Interviewer: What surface of the target does this nanobody cover?

Designer: A largely hydrophobic patch on an EthD domain-containing protein from Eurotiomycetes. It spans a helical stretch with some acidic and polar residues, neighbouring strands and a loop. The structures are computed, and so is every verdict on whether a mutation strengthens, weakens or maintains binding.

Interviewer: The target sequence is: MASHARQPYIRIQWFLKRKEGMSPEHFHAYWAKEHADFALSLPGFKQIAKRYTQYQEKAKVLGLPLIVGSDGQPFDGTAEMLVESVEEYVKHMSQDEIVQAIIKDAANFMGEGAHVMVGYETLQLGEPVPGLPKDNHFRL

The starting nanobody is: QLQLVESGGGLVQAGGSLRLSCTASGSVWVQGWFRQGPGKEREFVAYIKVKSGSTYYADSVKGRFTISRDNAKNTLYLQMNSLKSEDTAVYYCAAIRSVFQWPWVWGKGTRVTVSS

Co-folded model of the target and the binder:
Amino acid sequence: MASHARQPYIRIQWFLKRKEGMSPEHFHAYWAKEHADFALSLPGFKQIAKRYTQYQEKAKVLGLPLIVGSDGQPFDGTAEMLVESVEEYVKHMSQDEIVQAIIKDAANFMGEGAHVMVGYETLQLGEPVPGLPKDNHFRL
Amino acid sequence: QLQLVESGGGLVQAGGSLRLSCTASGSVWVQGWFRQGPGKEREFVAYIKVKSGSTYYADSVKGRFTISRDNAKNTLYLQMNSLKSEDTAVYYCAAIRSVFQWPWVWGKGTRVTVSS
Repeated sequence: MASHARQPYIRIQWFLKRKEGMSPEHFHAYWAKEHADFALSLPGFKQIAKRYTQYQEKAKVLGLPLIVGSDGQPFDGTAEMLVESVEEYVKHMSQDEIVQAIIKDAANFMGEGAHVMVGYETLQLGEPVPGLPKDNHFRL
Repeated sequence: QLQLVESGGGLVQAGGSLRLSCTASGSVWVQGWFRQGPGKEREFVAYIKVKSGSTYYADSVKGRFTISRDNAKNTLYLQMNSLKSEDTAVYYCAAIRSVFQWPWVWGKGTRVTVSS
């Protein structure tokens, strides 16, 4: 597949705000460690999530904020997960035990106003993500 | 913005019944009730998954409270029977927009007072 190659996975992208009253330092520490350990310990999580990454904090490059928006309030971070099936993700994450566990953990660090995008990636330049299935025959 | 508007709170005698309502302004995946009693932390009461209709209850209310939903009206109900003085609290409607958006969105609350 040359250009316009749809990757054979779905990307879920969260844009997070920290809990009200929580310092940025505390949010990033909890999210990077306690939340990450919690997520990786969930039954079936590692089988469904083929890649899970967090963008933890703004780089202090040039002394300028790196996140700007037309309405002014940036998110505190973004996380990405690659899954092979949204249906299997939804089915798994909808189990009562999982829902209850995630709700408890999210209350420790997440605020309101999170956004999510769910969709396909089209690879235009570079190599496919290592260790993920390669689809030789994807068509839109 | 998702908004949740509760109603139906009030004063009721112990052993009595009360029905709370909560209308959501948009689509939700899970909707439920929490409560906060005087000097206590907010605690979970019950939730319902909108699509499947499956329910989950806190042990303290199981068998006495029934959660239900009218999906056409986008309205959640909590039927509270056999009320006890310890059920006195502000009851908050809460919702999760989707399986991808985990923080609860909260209503303003409705007060329930159970007199003995």

Numbering runs sequentially along each chain, without an antibody scheme. What does the binder mutation P103→W, in the CDR3 loop, do?

Designer: It ranks higher and becomes the parent, the design on which further mutations are made. Proline touches the target's loop at M110 and G111. Tryptophan keeps M110 and reaches target W14, A114, H115 and V116, while binder V99 and W102 gain hydrogen bonds to target Y89. The broad indole probably covers strand surface that proline cannot reach.

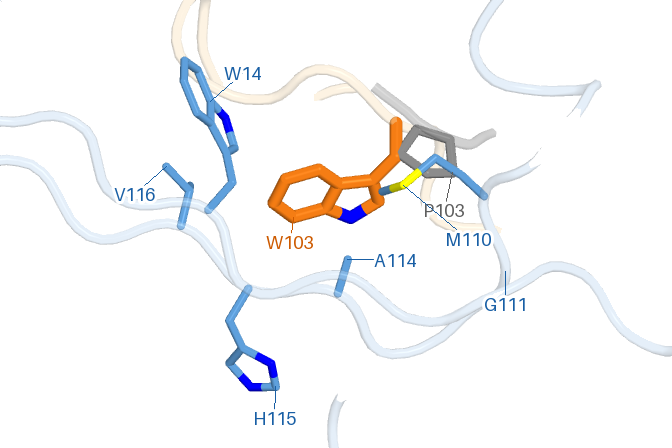
P103→W, with the old side chain gray, the new one orange, and target residues including W14, M110 and V116 blue. Dashes in these pictures mark polar contacts in a single prediction; a bond that most other predictions lack is treated as absent in the text.

Interviewer: How about K49→N + K51→N + S52→G in CDR2, together with W103→P?

Designer: That combination ranks lower, so the parent stays. Asparagine 49 keeps the hydrogen bond to the backbone of target S94 but loses the salt bridge with D96. Binder positions 51 and 52 make no steady contact before or after. Proline retreats to the target's loop, and the bonds to Y89 go. The previous step makes proline a suspect, though this one cannot apportion blame.

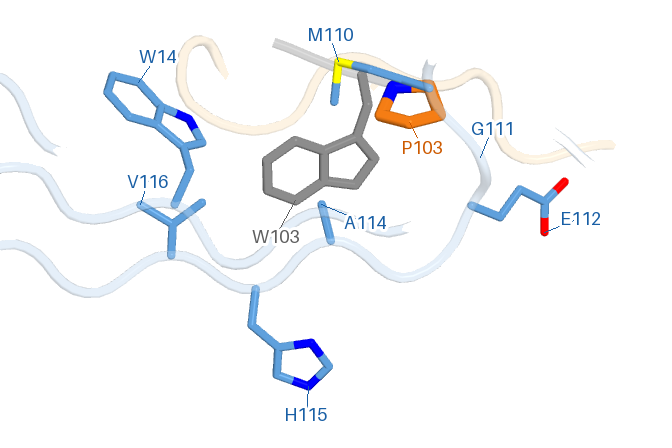
W103→P beside target W14, M110, G111, E112 and V116.

Interviewer: And Y56→H, on the flank of CDR2?

Designer: It is predicted to be tolerated, with no gain, and is not carried forward. Tyrosine rests against target Q100, whereas histidine hydrogen-bonds to both Q100 and D96. A smaller polar ring seems to suit this polar edge, but extra hydrogen bonds need not improve a design.

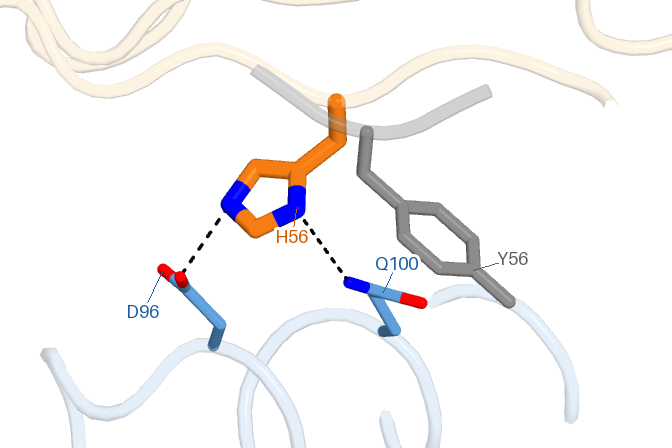
Y56→H with target D96 and Q100.

Interviewer: What happens with I96→Y, near the start of CDR3?

Designer: The design ranks higher and takes over as parent. Isoleucine has no steady target contact going into this step, while tyrosine lies against the helical residues I102 and I103. Its longer reach plausibly buries more hydrophobic surface. Hydrogen bonds also appear from binder S54 to target D96 and from the backbone of binder W106 to target E112.

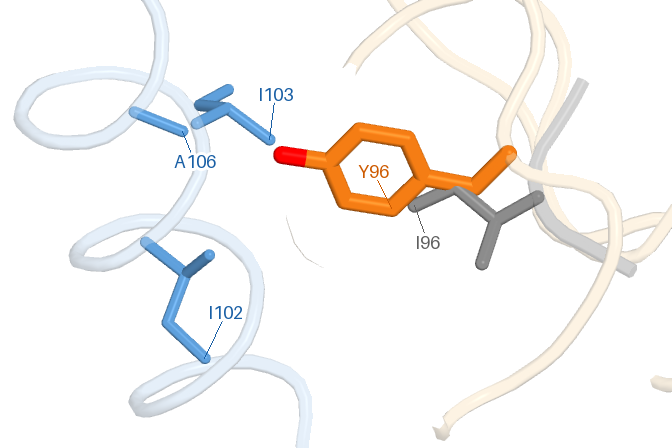
I96→Y near target I102, I103 and A106.

Interviewer: Further along CDR3, what about V99→Y?

Designer: It is predicted to be very damaging. The binder's valine nestles against target Y89, V90 and M93. Tyrosine has a backbone bond to Y89 and still meets M93, but leaves V90 for S94 and the target's own V99. The binder's W106 also loses its bond to E112. I infer that the ring is too large for the valine's niche.

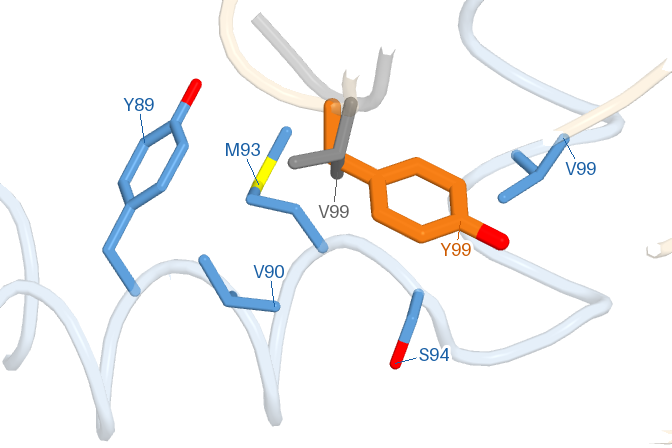
Binder V99→Y among target Y89, V90, M93, S94 and V99.

Interviewer: How does Y56→T fare?

Designer: Far lower in the ranking. In this parent, tyrosine leans on target Q100 and I103, while threonine only grazes D96 and Q100. Binder F44 and Y47 also lose I103, and the hydrogen bond to D96 passes from binder S54 to Y47. In this setting, the ring may help hold its neighbours against the helix.

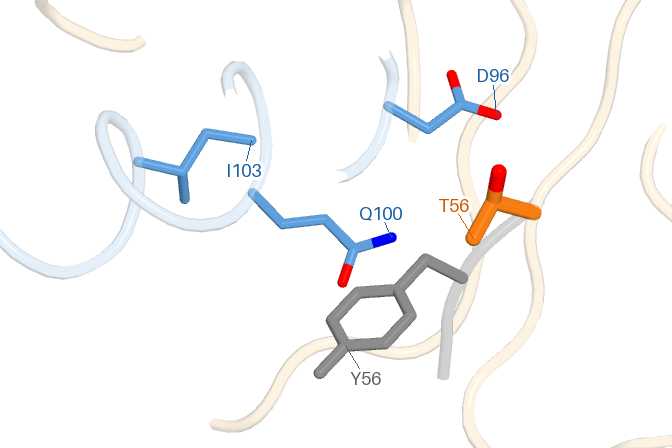
Y56→T alongside target D96, Q100 and I103.

Interviewer: What does F100→N do in CDR3?

Designer: It ranks far below the parent. Phenylalanine sits between the target's strand residues I12, V116 and V118 and its helical Y89 and V90. Asparagine retains the backbone hydrogen bond to target W14, but otherwise touches only V116. A small polar amide presumably leaves this hydrophobic pocket unfilled.

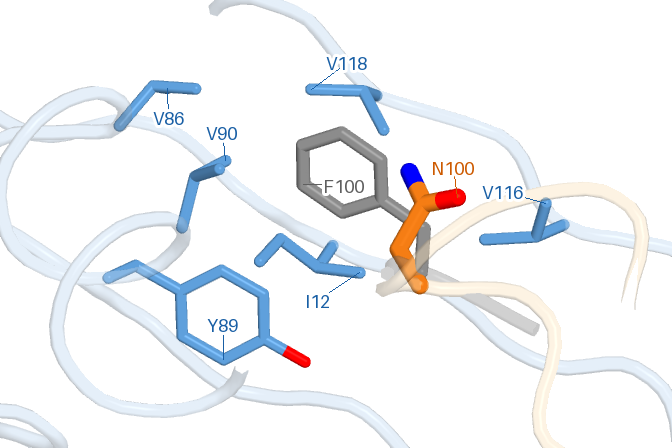
F100→N amid target I12, Y89, V90, V116 and V118.

Interviewer: And Y47→L, on the strand leading into CDR2?

Designer: That is predicted to be damaging. Tyrosine spans target V99, Q100 and I103, whereas leucine just brushes I103. Binder F44, S54 and Y96 lose contacts too. Hydrophobicity alone appears insufficient here, where the ring's length and flat face may matter.

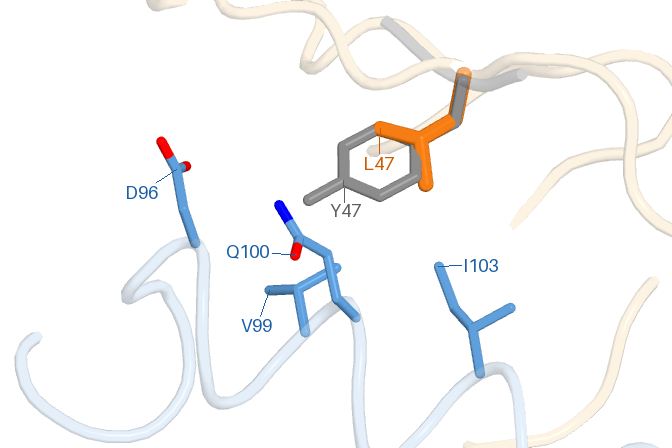
Y47→L facing target V99, Q100 and I103.

Interviewer: What about V99→M in the binder?

Designer: It ranks much lower, and valine stays. Methionine still touches target V90 and M93, but meets Y89 through a backbone bond without the valine's packing. Elsewhere, binder W29 loses target S94, F44 loses I103 and S54 loses D96. Together with the tyrosine result, this suggests that the site prefers a compact side chain, even over a flexible one.

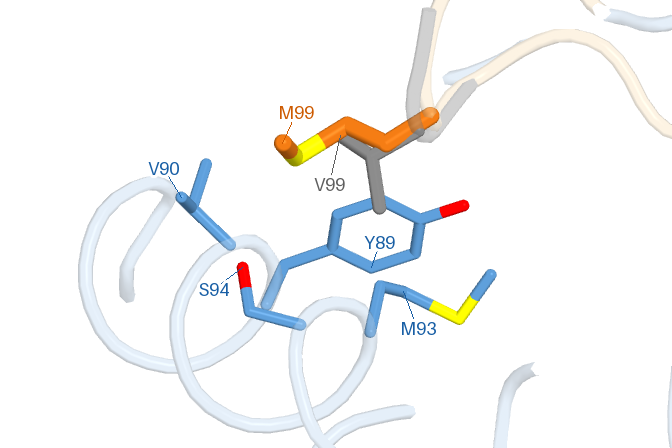
Binder V99→M with target Y89, V90, M93 and S94.

Interviewer: Back in CDR2, how does K49→I do?

Designer: It is predicted to be advantageous and is carried forward. Lysine's salt bridge with target D96 and its bond to the S94 backbone give way to packing against D96 and target V99. Binder S52 now hydrogen-bonds to D96 and V30 reaches target I103, although binder F44 and Y47 shed contacts. A nonpolar side chain may fit better here while a neighbour satisfies the acid.

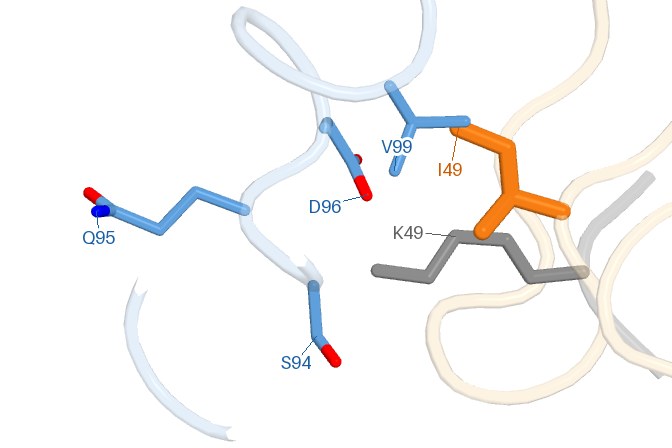
K49→I next to target S94, D96 and V99.

Interviewer: What comes of W102→Y, in CDR3?

Designer: The ranking is about level, so the parent keeps tryptophan. Both rings contact target W14 and I102. Tyrosine gives up M93 and hydrogen-bonds to Y89, while binder V99 loses its backbone bond to that same residue. The exchanges seem roughly to cancel.

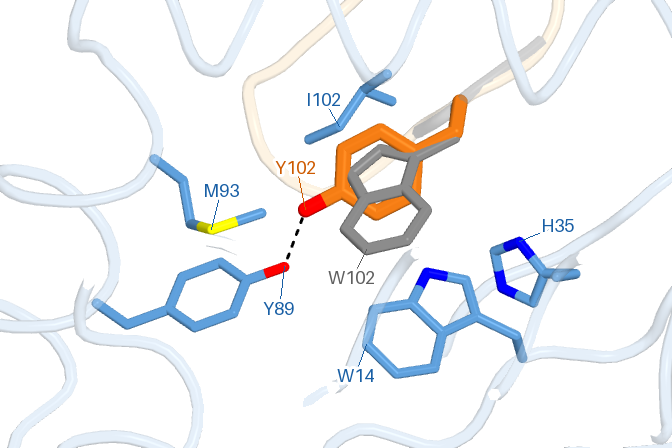
W102→Y among target W14, Y89, M93 and I102.

Interviewer: And S52→K + S54→R + Y56→H + W102→A?

Designer: Together they are predicted to be severely damaging. Lysine 52 trades a bond to target D96 for one to the S94 backbone, arginine 54 turns a hydrogen bond with D96 into a salt bridge, and histidine 56 still touches Q100. Alanine 102 loses target W14 and M93 and scarcely reaches I102. Removing that aromatic bulk is a plausible cause, but it is not isolated.

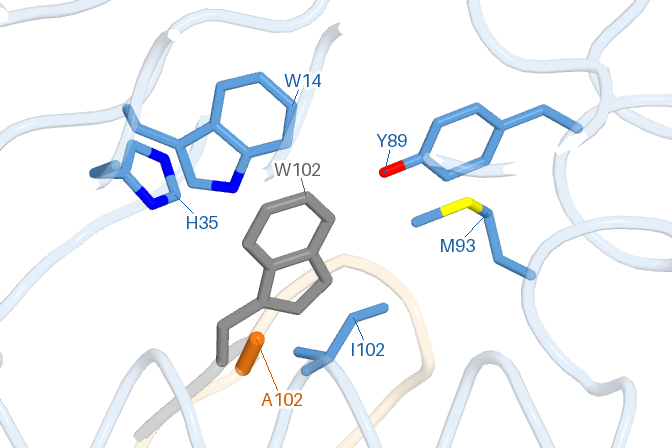
W102→A with target W14, Y89, M93 and I102.

Interviewer: What about W29→F + I49→L + S54→R + Y96→I, spread across all three CDRs?

Designer: This set ranks higher and becomes the parent. Phenylalanine 29 keeps target S94 and adds target V99, which binder W102 now touches as well. Leucine 49 has the same partners as isoleucine. Arginine 54 replaces serine's bond to target D96 with a salt bridge to E97, and position 96 contacts target I103 either way. Closer helix packing and charge pairing could both contribute, so no single mutation earns the credit.

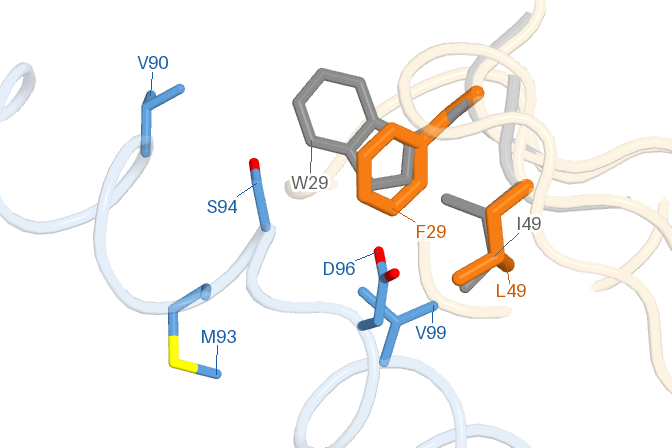
W29→F + I49→L near target M93, S94, D96 and V99.

Interviewer: How does Y56→N compare with that parent?

Designer: It ranks about the same and is not kept. Asparagine hardly reaches target Q100, where tyrosine rests. However, binder Y47 picks up Q100, and R54 gains a hydrogen bond to it and a salt bridge with D96. These neighbours may compensate for the missing ring.

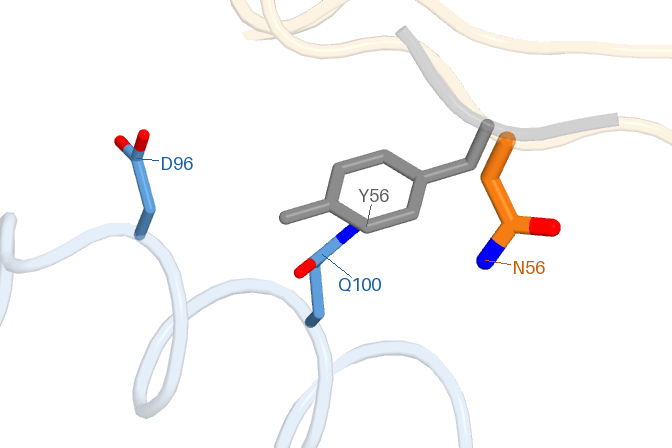
Y56→N beside target D96 and Q100.

Interviewer: What does W103→P do on its own?

Designer: The design ranks far lower. Proline touches target M110 and G111, abandoning W14, A114, H115 and V116. Binder S52 and V99 lose hydrogen bonds, and a new one from binder Q101 to the A114 backbone evidently does not make up the difference. This step isolates the tryptophan's predicted value.

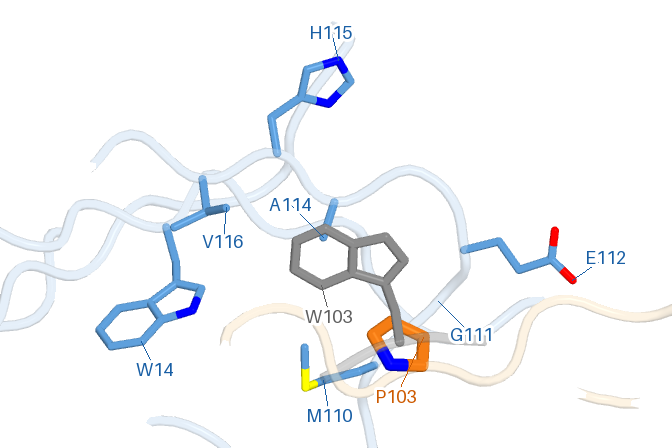
W103→P against target W14, M110, G111, A114, H115 and V116.

Interviewer: And F29→Y, in CDR1?

Designer: It is predicted to be damaging, so phenylalanine remains. Tyrosine keeps the contacts with target S94 and V99 and adds hydrogen bonds to S94, while binder L49 loses target V99. The contacts do not clearly explain the drop. The hydroxyl may be costly to strip of water, or may disturb nearby packing.

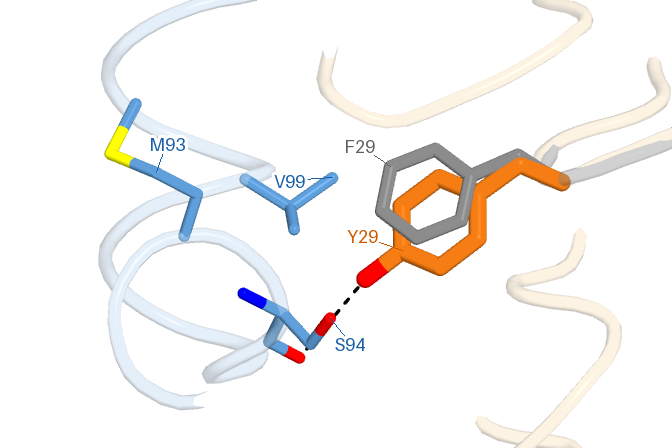
F29→Y with target M93, S94 and V99.

Interviewer: What is the result of Y56→A?

Designer: It is predicted to be tolerated, leaving the parent unchanged. Alanine makes only glancing contact with target Q100, but binder Y47 now lies against Q100 and hydrogen-bonds to it, and R54 pairs with target D96. The contrast with threonine probably reflects the different parent, which lacks R54 and has its Y56 touching target I103 as well.

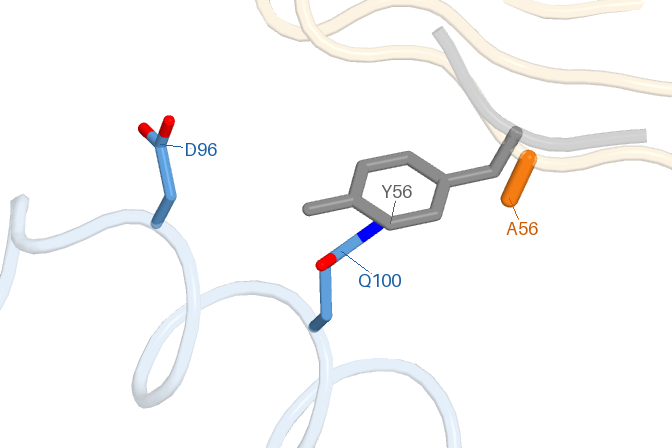
Y56→A near target D96 and Q100.

Interviewer: Which design ranks highest overall?

Designer: The one from the step W29→F + I49→L + S54→R + Y96→I. Its net changes from the start are W29→F + K49→L + S54→R + P103→W. It ranks far above the starting nanobody, and its interface is predicted with confidence.

Its sequence is: QLQLVESGGGLVQAGGSLRLSCTASGSVFVQGWFRQGPGKEREFVAYILVKSGRTYYADSVKGRFTISRDNAKNTLYLQMNSLKSEDTAVYYCAAIRSVFQWWWVWGKGTRVTVSS

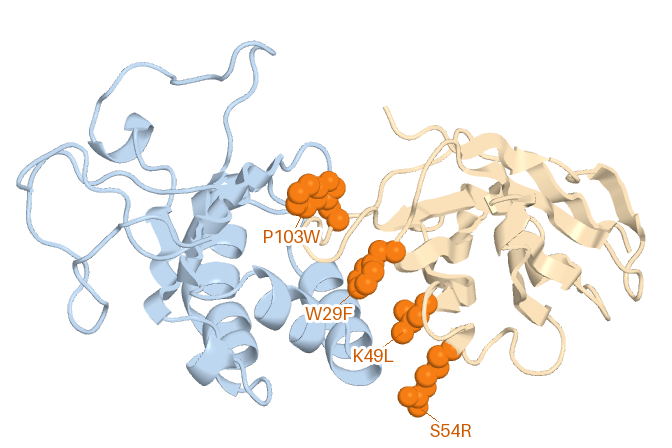
The whole final complex, with the target pale blue, the binder pale orange, and side chains that differ from the start as orange spheres.

Interviewer: So what does this target want from a binder?

Designer: The predictions favor a hydrophobic CDR3 with carefully matched sizes. Binder W103 covers the target's strands and adjoining loop, F100 fills the pocket between strands and helix, and compact V99 fits against target Y89, V90 and M93. Binder position 102 accepts tryptophan or tyrosine. At 96, tyrosine beats isoleucine in one parent, yet the top design reaches target I103 with isoleucine.

Along the helical stretch, they favor tyrosine at binder 47, an aliphatic residue at 49 and phenylalanine over tyrosine at 29. The top design meets the target's acidic D96 and E97 with S52 and R54, though neither is varied alone. Binder 56 can be small when its neighbours cover target Q100.

They argue against proline at binder 103, a small polar residue at 100 and extra bulk at 99. Nor do they reward hydrogen bonds or salt bridges for their own sake, since on this surface well-fitted nonpolar packing appears to matter more.